# Fitting a nanobody to an acidic helical surface of a DUF2294 protein

How do you grip a surface crowded with carboxylates? Burying an acidic side chain strips away its water, so a binder has to offer hydrogen bonds or positive charge in return, while also covering the nonpolar patches nearby. That is the problem posed by this largely helical site on a DUF2294 family protein from Thermoleophilia.

Target sequence: MQGADVPLEGPDLTEAISAAMIALYARVYDHDRTSAITYINEDVVVCILKDILTSEETRLVAEGLHGAVIDKRVAFQTETEDEFTAAIERLTQRRVVAFMSANQTSPGIASELFFLEPRDPAEPAVSALVDV

Starting nanobody (VHH), 120 residues: QVQLQESGGGLVQPGGSLRLSCAASGSISSFDSMGWYRQTPGNQRELVATITSTGYPLYADSLKGRFTISRENAENTVYLQMNSLKPEDTAIYYCKYARRLPTGRRESYWGQGTQVTVSS

In silico complex, binder last:
Amino acid sequence: MQGADVPLEGPDLTEAISAAMIALYARVYDHDRTSAITYINEDVVVCILKDILTSEETRLVAEGLHGAVIDKRVAFQTETEDEFTAAIERLTQRRVVAFMSANQTSPGIASELFFLEPRDPAEPAVSALVDV
Amino acid sequence: QVQLQESGGGLVQPGGSLRLSCAASGSISSFDSMGWYRQTPGNQRELVATITSTGYPLYADSLKGRFTISRENAENTVYLQMNSLKPEDTAIYYCKYARRLPTGRRESYWGQGTQVTVSS
């Protein structure tokens, strides 16, 4: 059977992606109250994370330093880009061709967007079409 | 291929200081960021500090301003000045070099690590 390891799909896949993103956020930011939900449509994966700010970041936001918090979050997301994209590639078994992050400080919400390599139009399965 | 040479680790008493260095050589064009991670037994590597090609420094929050990263552009070398060292800073410190390929894909290389031990 081709692909005996069929990739996760549907709710199982989105739940696995959410769990992976939560684990990455907890390790990177030392903050474990973050929750996540994942949406997949065709070649696009969107993970929305909530309750993302640490106590220190919440204090900085209260002092009006929104830009500094956003800049640091973007820098962390860029620094760990390969871990984020590797997790998505492993779970979807598809290549990530673009990764984008956005952050909001009030409320503390982030998005992690992954663009997957488009699937080719259906190609005949080699084993099913070979006439030898 | 990128080669990384780390130095500056060792044994130090609590409250002391160390300066780590890492020099990059090989295929080092398209530099994106360079810096330090650390690892204790049974745990994953965690970020300590990195610095980007534009000079933006990024620090793990747990450091509370005790560490400073800097870069010597002419020698492709980064330094980590570690002050007010605590026993919990004991770890193997790994240099990381990241470059960005023309495709946009980010590619990372790791040094062999240098031991830092903080104990009385």
């Amino acid at each position: 059977m081709q692909g005996a390891d069929v990739p996760l799909e549907g709710p199982d896949l989105t739940e696995a992606i959410s769990a992976a993103m939560i684990a990455l956020y907890a390790r990177v930011y030392d903050h474990d109250r973050t929750s996540a939900i994942t949406y997949i449509n065709e070649d696009v994966v969107v993970c929305i994370l909530k309750d993302i700010l640490t106590s220190e970041e919440t204090r900085l936001v209260a002092e009006g330093l929104h830009g500094a918090v956003i800049d640091k979050r973007v820098a962390f997301q860029t620094e760990t880009e390969d871990e984020f994209t590797a997790a998505i590639e492993r779970l979807t078994q598809r290549r990530v061709v673009a990764f984008m992050s956005a952050n909001q400080t009030s409320p503390g919400i982030a998005s992690e967007l992954f663009f997957l390599e488009p699937r080719d139009p259906a190609e005949p399965a080699v084993s099913a079409l070979v006439d030898v | 291929q990128v080669q990384l040479q780390e130095s500056g680790g060792g044994l130090v008493q609590p409250g002391g200081s160390l300066r780590l260095s890492c020099a990059a050589s090989g295929s080092i064009s398209s530099f994106d960021s360079m810096g330090w991670y650390r690892q204790t037994p049974g745990n994953q590597r965690e970020l300590v500090a990195t610095i980007t090609s534009t000079g933006y420094p990024l620090y793990a929050d747990s450091l509370k301003g005790r560490f400073t990263i800097s870069r010597e552009n002419a020698e492709n070398t980064v330094y980590l000045q570690m002050n007010s060292l605590k026993p919990e800073d004991t770890a193997i410190y790994y240099c990381k070099y990241a470059r960005r390929l023309p495709t946009g894909r980010r590619e990372s290389y790791w040094g062999q690590g240098t031991q830092v031990t903080v104990s009385s």

All structures and binding effects here come from computation rather than measurement. Numbering runs sequentially along each chain, with no antibody scheme. Every substitution is in the binder, and each variant is built on and compared with the best design so far.

## L to Q at position 58

The L to Q variant is predicted to bind the target far less avidly than the starting design. L58 in CDR2 lies against target K72, A75, F76 and E79. With glutamine, the complex cannot be placed reliably. A polar amide is probably a poor cover for the alanine and phenylalanine, and L58 stays.

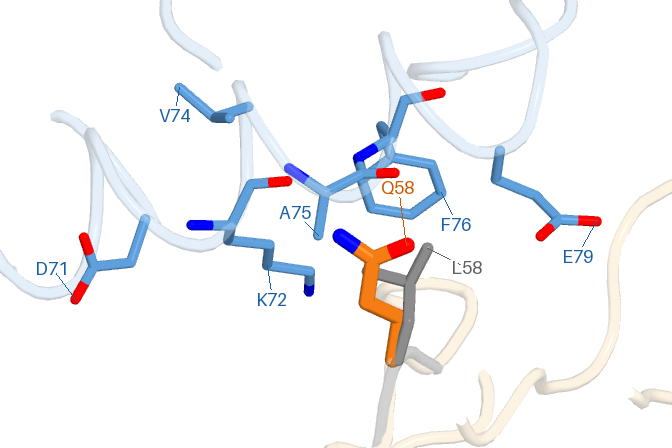
L to Q at position 58, overlaid on the earlier pose near target K72, A75, F76 and E79, with the old side chain gray, the new one orange and target residues blue. Throughout, dashed lines are the polar contacts of just the one model drawn; the description keeps to bonds found in a majority of the models.

## L to Y at position 58, R to E at position 106

Together, these substitutions are expected to lower affinity sharply, and the binding geometry becomes uncertain. R106 in CDR3 forms a salt bridge with target E79 and rests against E81, so glutamate would put like charges together. Tyrosine also adds bulk at 58. Either could be responsible, and neither is kept.

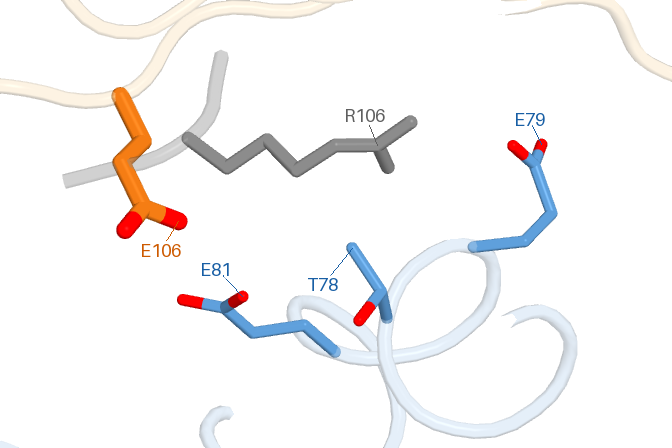
R to E at position 106, overlaid on the earlier pose near target T78, E79 and E81.

## S to R at position 33

Our model suggests that this substitution severely hinders recognition of the target. S33 in CDR1 hydrogen-bonds to target E79. Arginine has a complementary charge but yields no dependable pose, perhaps because it is too long for a space that serine already spans.

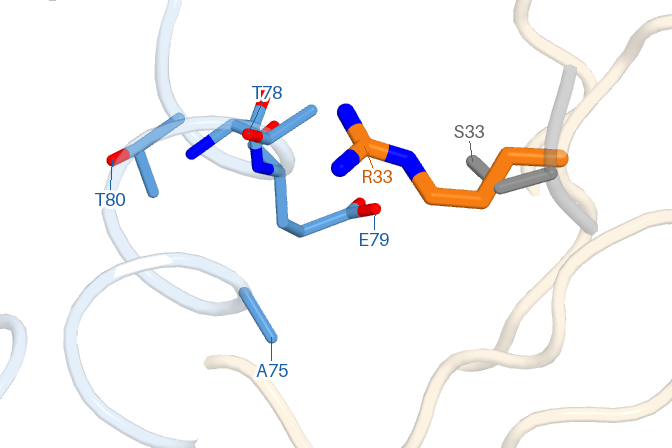
S to R at position 33, overlaid on the earlier pose near target A75, T78 and E79.

## K to W at position 96

Judged against the best design so far, this variant's predicted hold is much looser. K96 in CDR3 pairs with the carboxylate of target E79 and hydrogen-bonds to its backbone. Tryptophan removes the charge and adds a large ring, which plausibly explains why no clear binding mode emerges.

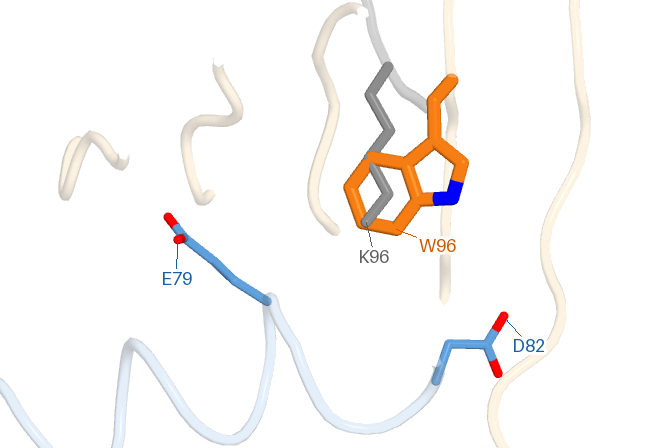
K to W at position 96, with target E79 and D82.

## T to S at position 50, A to F at position 98

This variant is predicted to bind more avidly than the best design so far. In CDR2, T50 only rests against target E79, whereas S50 also hydrogen-bonds to it. In CDR3, A98 has no consistent contact, but F98 lies against target E81 and D82, presumably covering their methylene groups.

The pose shifts too. Binder L47 moves from target F76 to E79, binder T52 meets target A75, and binder Y56 bonds to the backbone of target K72. Binder R105 loses its salt bridge with target E89, and binder R106 its bond to the E79 backbone. The substitutions cannot be credited separately, and both carry forward.

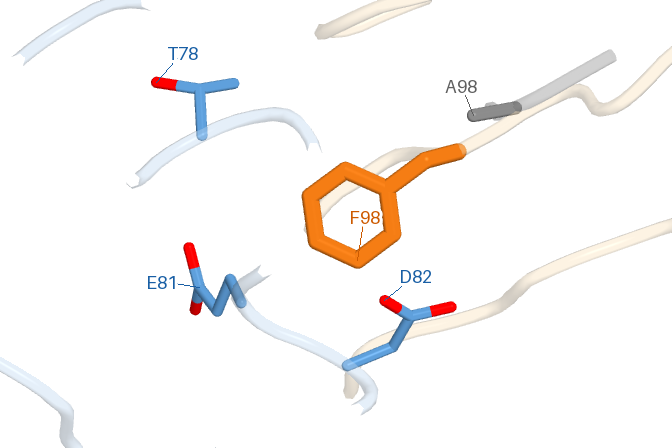
A to F at position 98, with target T78, E81 and D82.

## R to I at position 106

Isoleucine here is expected to lower affinity greatly. In the shifted pose, R106 lies along target E81 and T85, forms a salt bridge with E81 and reaches the backbone of V96. A short hydrocarbon can make neither polar interaction, which may be why the docking becomes unreliable.

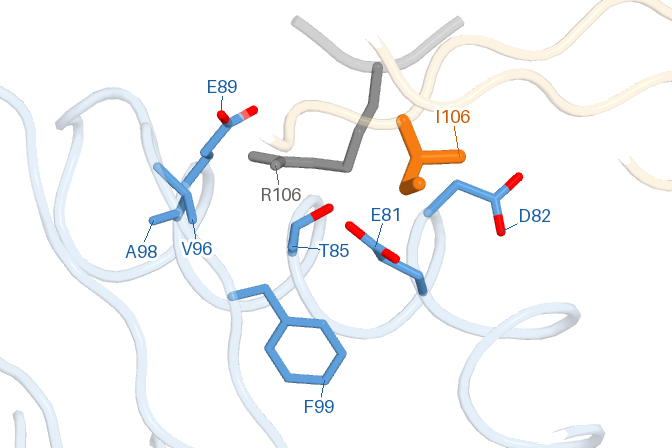
R to I at position 106, overlaid on the earlier pose near target E81, T85 and V96.

## F to Y at position 98

Our model suggests that this substitution strongly hinders recognition, leaving the pose in doubt. F98 sits against target E81 and D82, and tyrosine adds only a hydroxyl. There may be no room for it, but the contacts alone do not explain so large an effect.

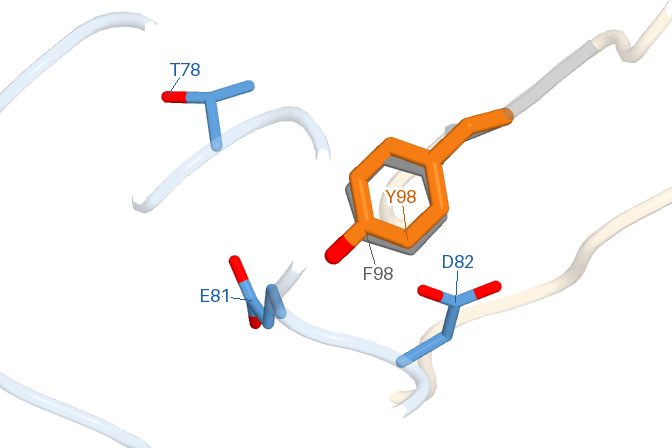
F to Y at position 98, overlaid on the earlier pose near target T78, E81 and D82.

## F to R at position 98, G to V at position 104

The predicted hold is far looser than that of the best design so far, with no trustworthy pose. Arginine replaces the ring lying against target E81 and D82. G104 only grazes target V97, but valine could restrict the CDR3 backbone. Their effects cannot be separated, and both are dropped.

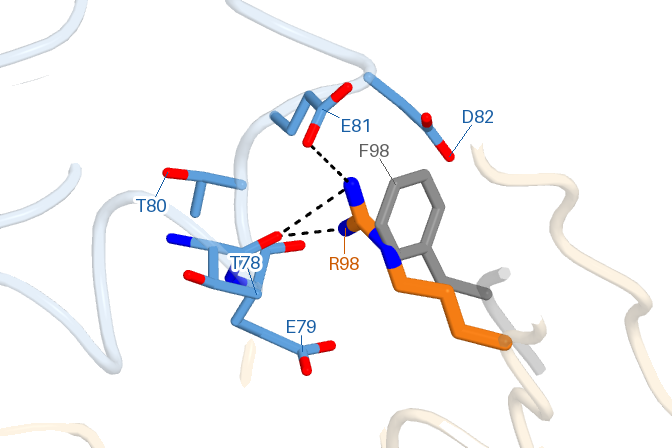
F to R at position 98, with target T78, E81 and D82.

## Y to L at position 56, R to K at position 106

This variant is predicted to bind about as well as the best design so far. Y56 in CDR2 touches target D71, K72 and A75 and bonds to the K72 backbone, while leucine retains only D71. K106 gives up arginine's links to target E81 and V96, but stays against T85 and forms a salt bridge with E89. Binder T52 also gains contact with target T78.

Lysine's charge seems to find another partner, although the two substitutions could be offsetting each other. Neither carries forward.

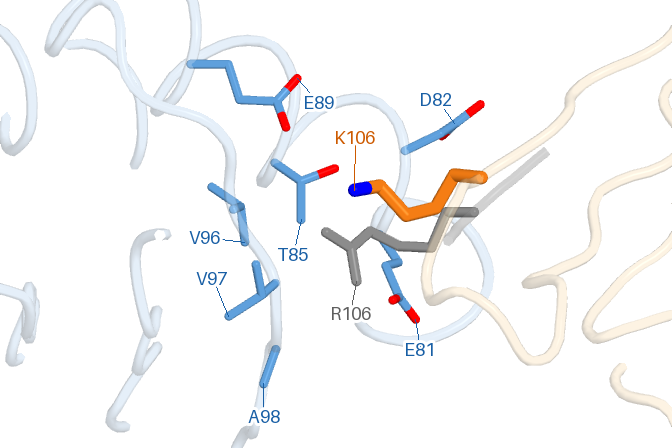
R to K at position 106, with target E81, T85, E89 and V96.

## R to E at position 100

This charge reversal is expected to lower affinity steeply. R100 in CDR3 leans on target E81 and forms a salt bridge with it. Glutamate would turn that attraction into repulsion, consistent with the lack of a settled pose.

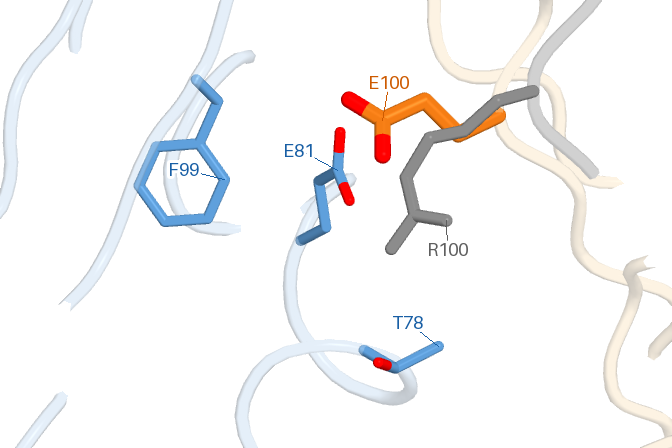
R to E at position 100, overlaid on the earlier pose near target T78, E81 and F99.

## F to K at position 98

Our model suggests that lysine badly hinders recognition, and its placement is uncertain. A cation beside target E81 and D82 sounds attractive, but it replaces the flat surface that F98 presents to them. Taken with tyrosine and arginine, this hints that the position prefers a nonpolar side chain.

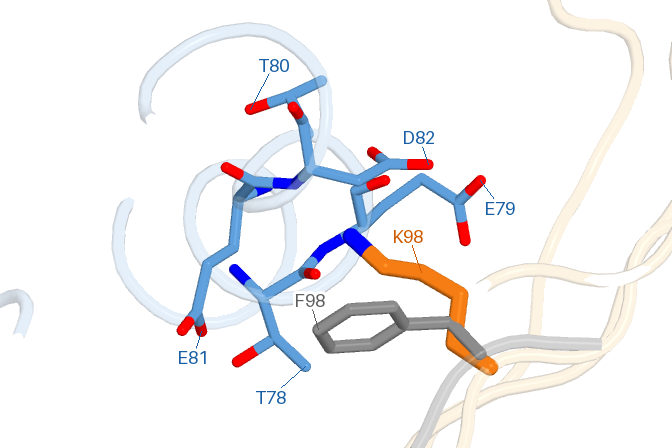
F to K at position 98, overlaid on the earlier pose near target T78, E81 and D82.

## D to N at position 32

Against the best design so far, the predicted hold is much looser, and no convincing complex forms. D32 in CDR1 merely brushes target T78, so its contacts do not explain the result. The aspartate might help organize the binder's own loops.

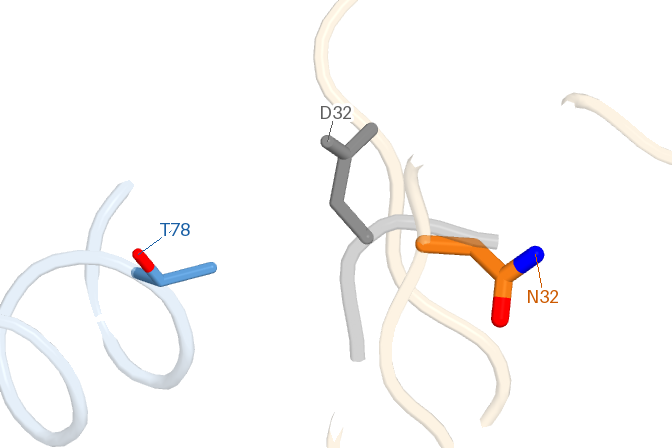
D to N at position 32, overlaid on the earlier pose near target T78.

## Y to F at position 56

The Y to F variant is predicted to bind more avidly than the best design so far. The ring stays against target D71 and K72, although the A75 contact and the bond to the K72 backbone go. Elsewhere, the backbone of binder R45 bonds to target R27, and binder R106 adds a hydrogen bond to target T85 and a salt bridge with E89. Removing the hydroxyl may let the whole binder settle better. F56 carries forward.

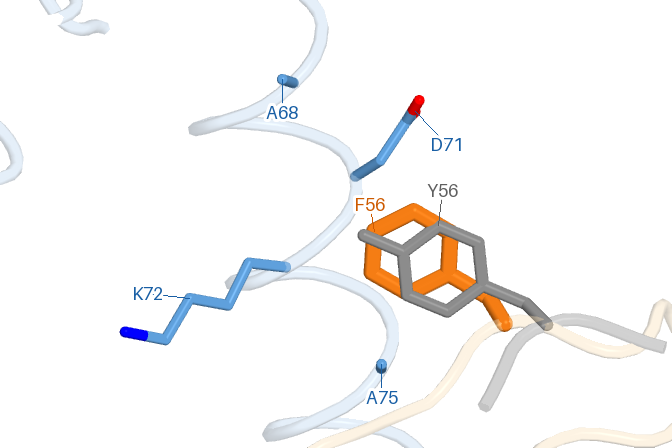
Y to F at position 56, with target D71, K72 and A75.

## R to Q at position 100

Glutamine is expected to cut affinity heavily, with no reliable pose. It can donate hydrogen bonds but cannot reproduce the salt bridge from R100 to target E81. Since both neutral and acidic replacements fare poorly, the positive charge itself probably matters.

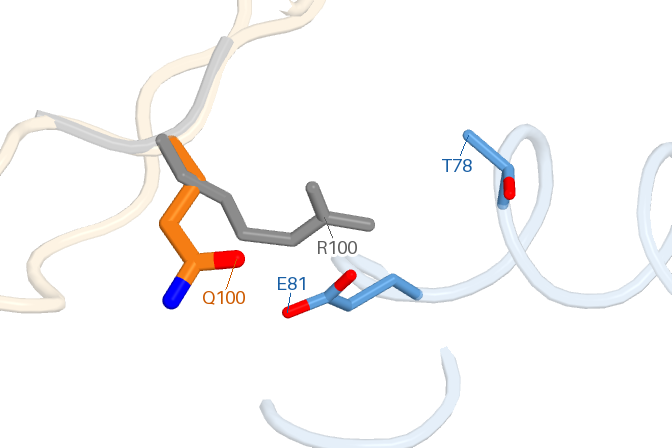
R to Q at position 100, overlaid on the earlier pose near target T78 and E81.

## L to Y at position 58

Our model suggests that this substitution, now made alone, greatly hinders recognition. L58 nestles against target A75, F76 and E79, whereas tyrosine leaves the arrangement unresolved. Alongside the glutamine result, this points to a spot suited to a compact hydrophobic group.

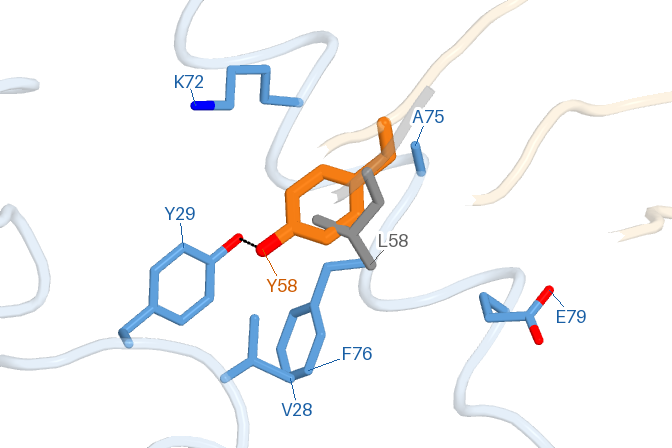
L to Y at position 58, with target A75, F76 and E79.

## R to Y at position 106

This variant's predicted hold is far looser than that of the best design so far. R106 now bridges target E81 and E89 and hydrogen-bonds to T85 and the V96 backbone. Tyrosine gives no credible pose. Only the lysine variant has tolerated losing this arginine, so a long, positive side chain appears important.

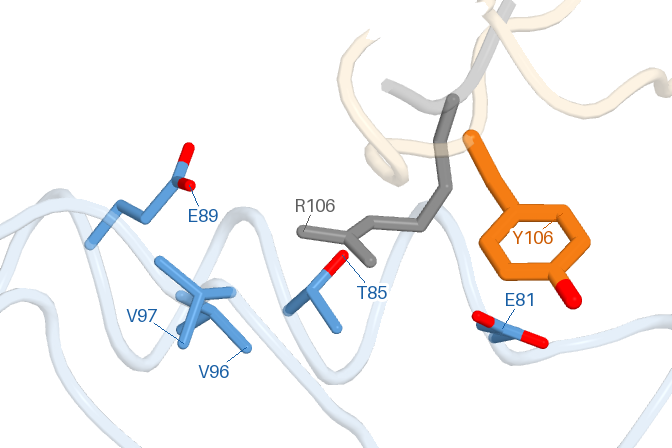
R to Y at position 106, overlaid on the earlier pose near target E81, T85, E89 and V96.

## F to M at position 56

The F to M variant is predicted to bind less avidly than the best design so far. Methionine loses the ring's contacts with target D71 and K72 and only skims A75. Binder R45 also lets go of target R27, and binder D61 loses contacts with target V28 and Y29. A rigid ring may brace the interface better than a flexible chain, and F56 stays.

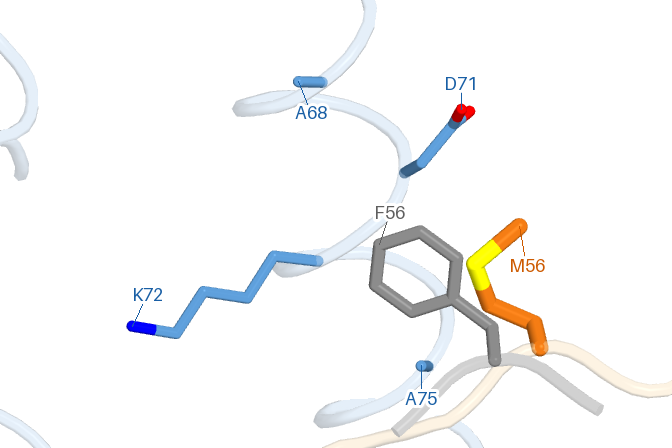
F to M at position 56, with target D71, K72 and A75.

## T to I at position 52

Isoleucine at this CDR2 position is expected to raise affinity. It touches target A75 and T78, just as threonine does. Swapping a hydroxyl for more hydrocarbon probably gives their methyl groups a better nonpolar partner. I52 is kept.

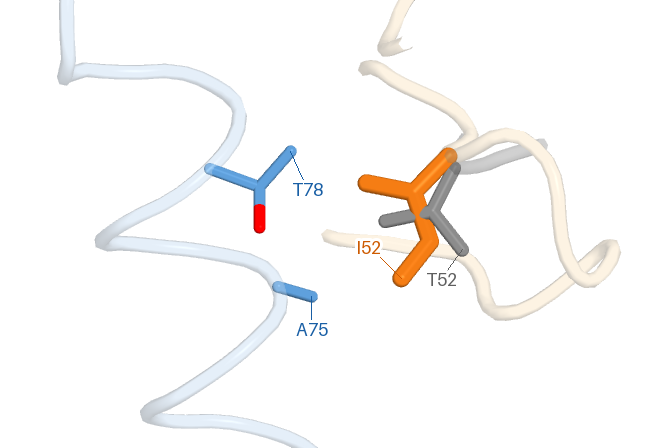
T to I at position 52, with target A75 and T78.

## What this target wants from a binder

The best design overall combines S50, I52, F56 and F98. It has a confidently modelled interface and is predicted to bind far better than the starting nanobody.

Final sequence: QVQLQESGGGLVQPGGSLRLSCAASGSISSFDSMGWYRQTPGNQRELVASIISTGFPLYADSLKGRFTISRENAENTVYLQMNSLKPEDTAIYYCKYFRRLPTGRRESYWGQGTQVTVSS

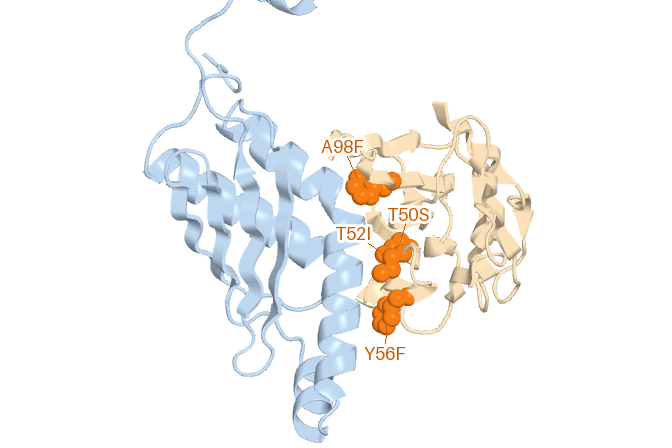
The final complex, with the target pale blue, the binder pale orange and side chains that differ from the start as orange spheres.

The predictions favor surrounding target E79 with hydrogen-bond donors: small serines at binder positions 33 and 50, plus Y37 and K96. They also favor long, positive side chains facing the acids, with binder K96 reaching target E79 and D82, R100 reaching E81, and R106 spanning E81 and E89. Binder S108 bonds to target D82, while framework D61 pairs with target K72 and contacts the stretch from V28 to D30.

Between these polar anchors, the preference is for well-fitted nonpolar groups: binder L58 over target A75 and F76, I52 against A75 and T78, F56 along D71 and K72, and F98 against E81 and D82.

The predictions argue against removing the positive charge at 96, 100 or 106, putting glutamine or tyrosine at 58 or methionine at 56, adding a hydroxyl at 98, or neutralizing D32. Extra positive charge is not automatically welcome either: at binder positions 33 and 98, fit appears to matter more than matching the acidic surface.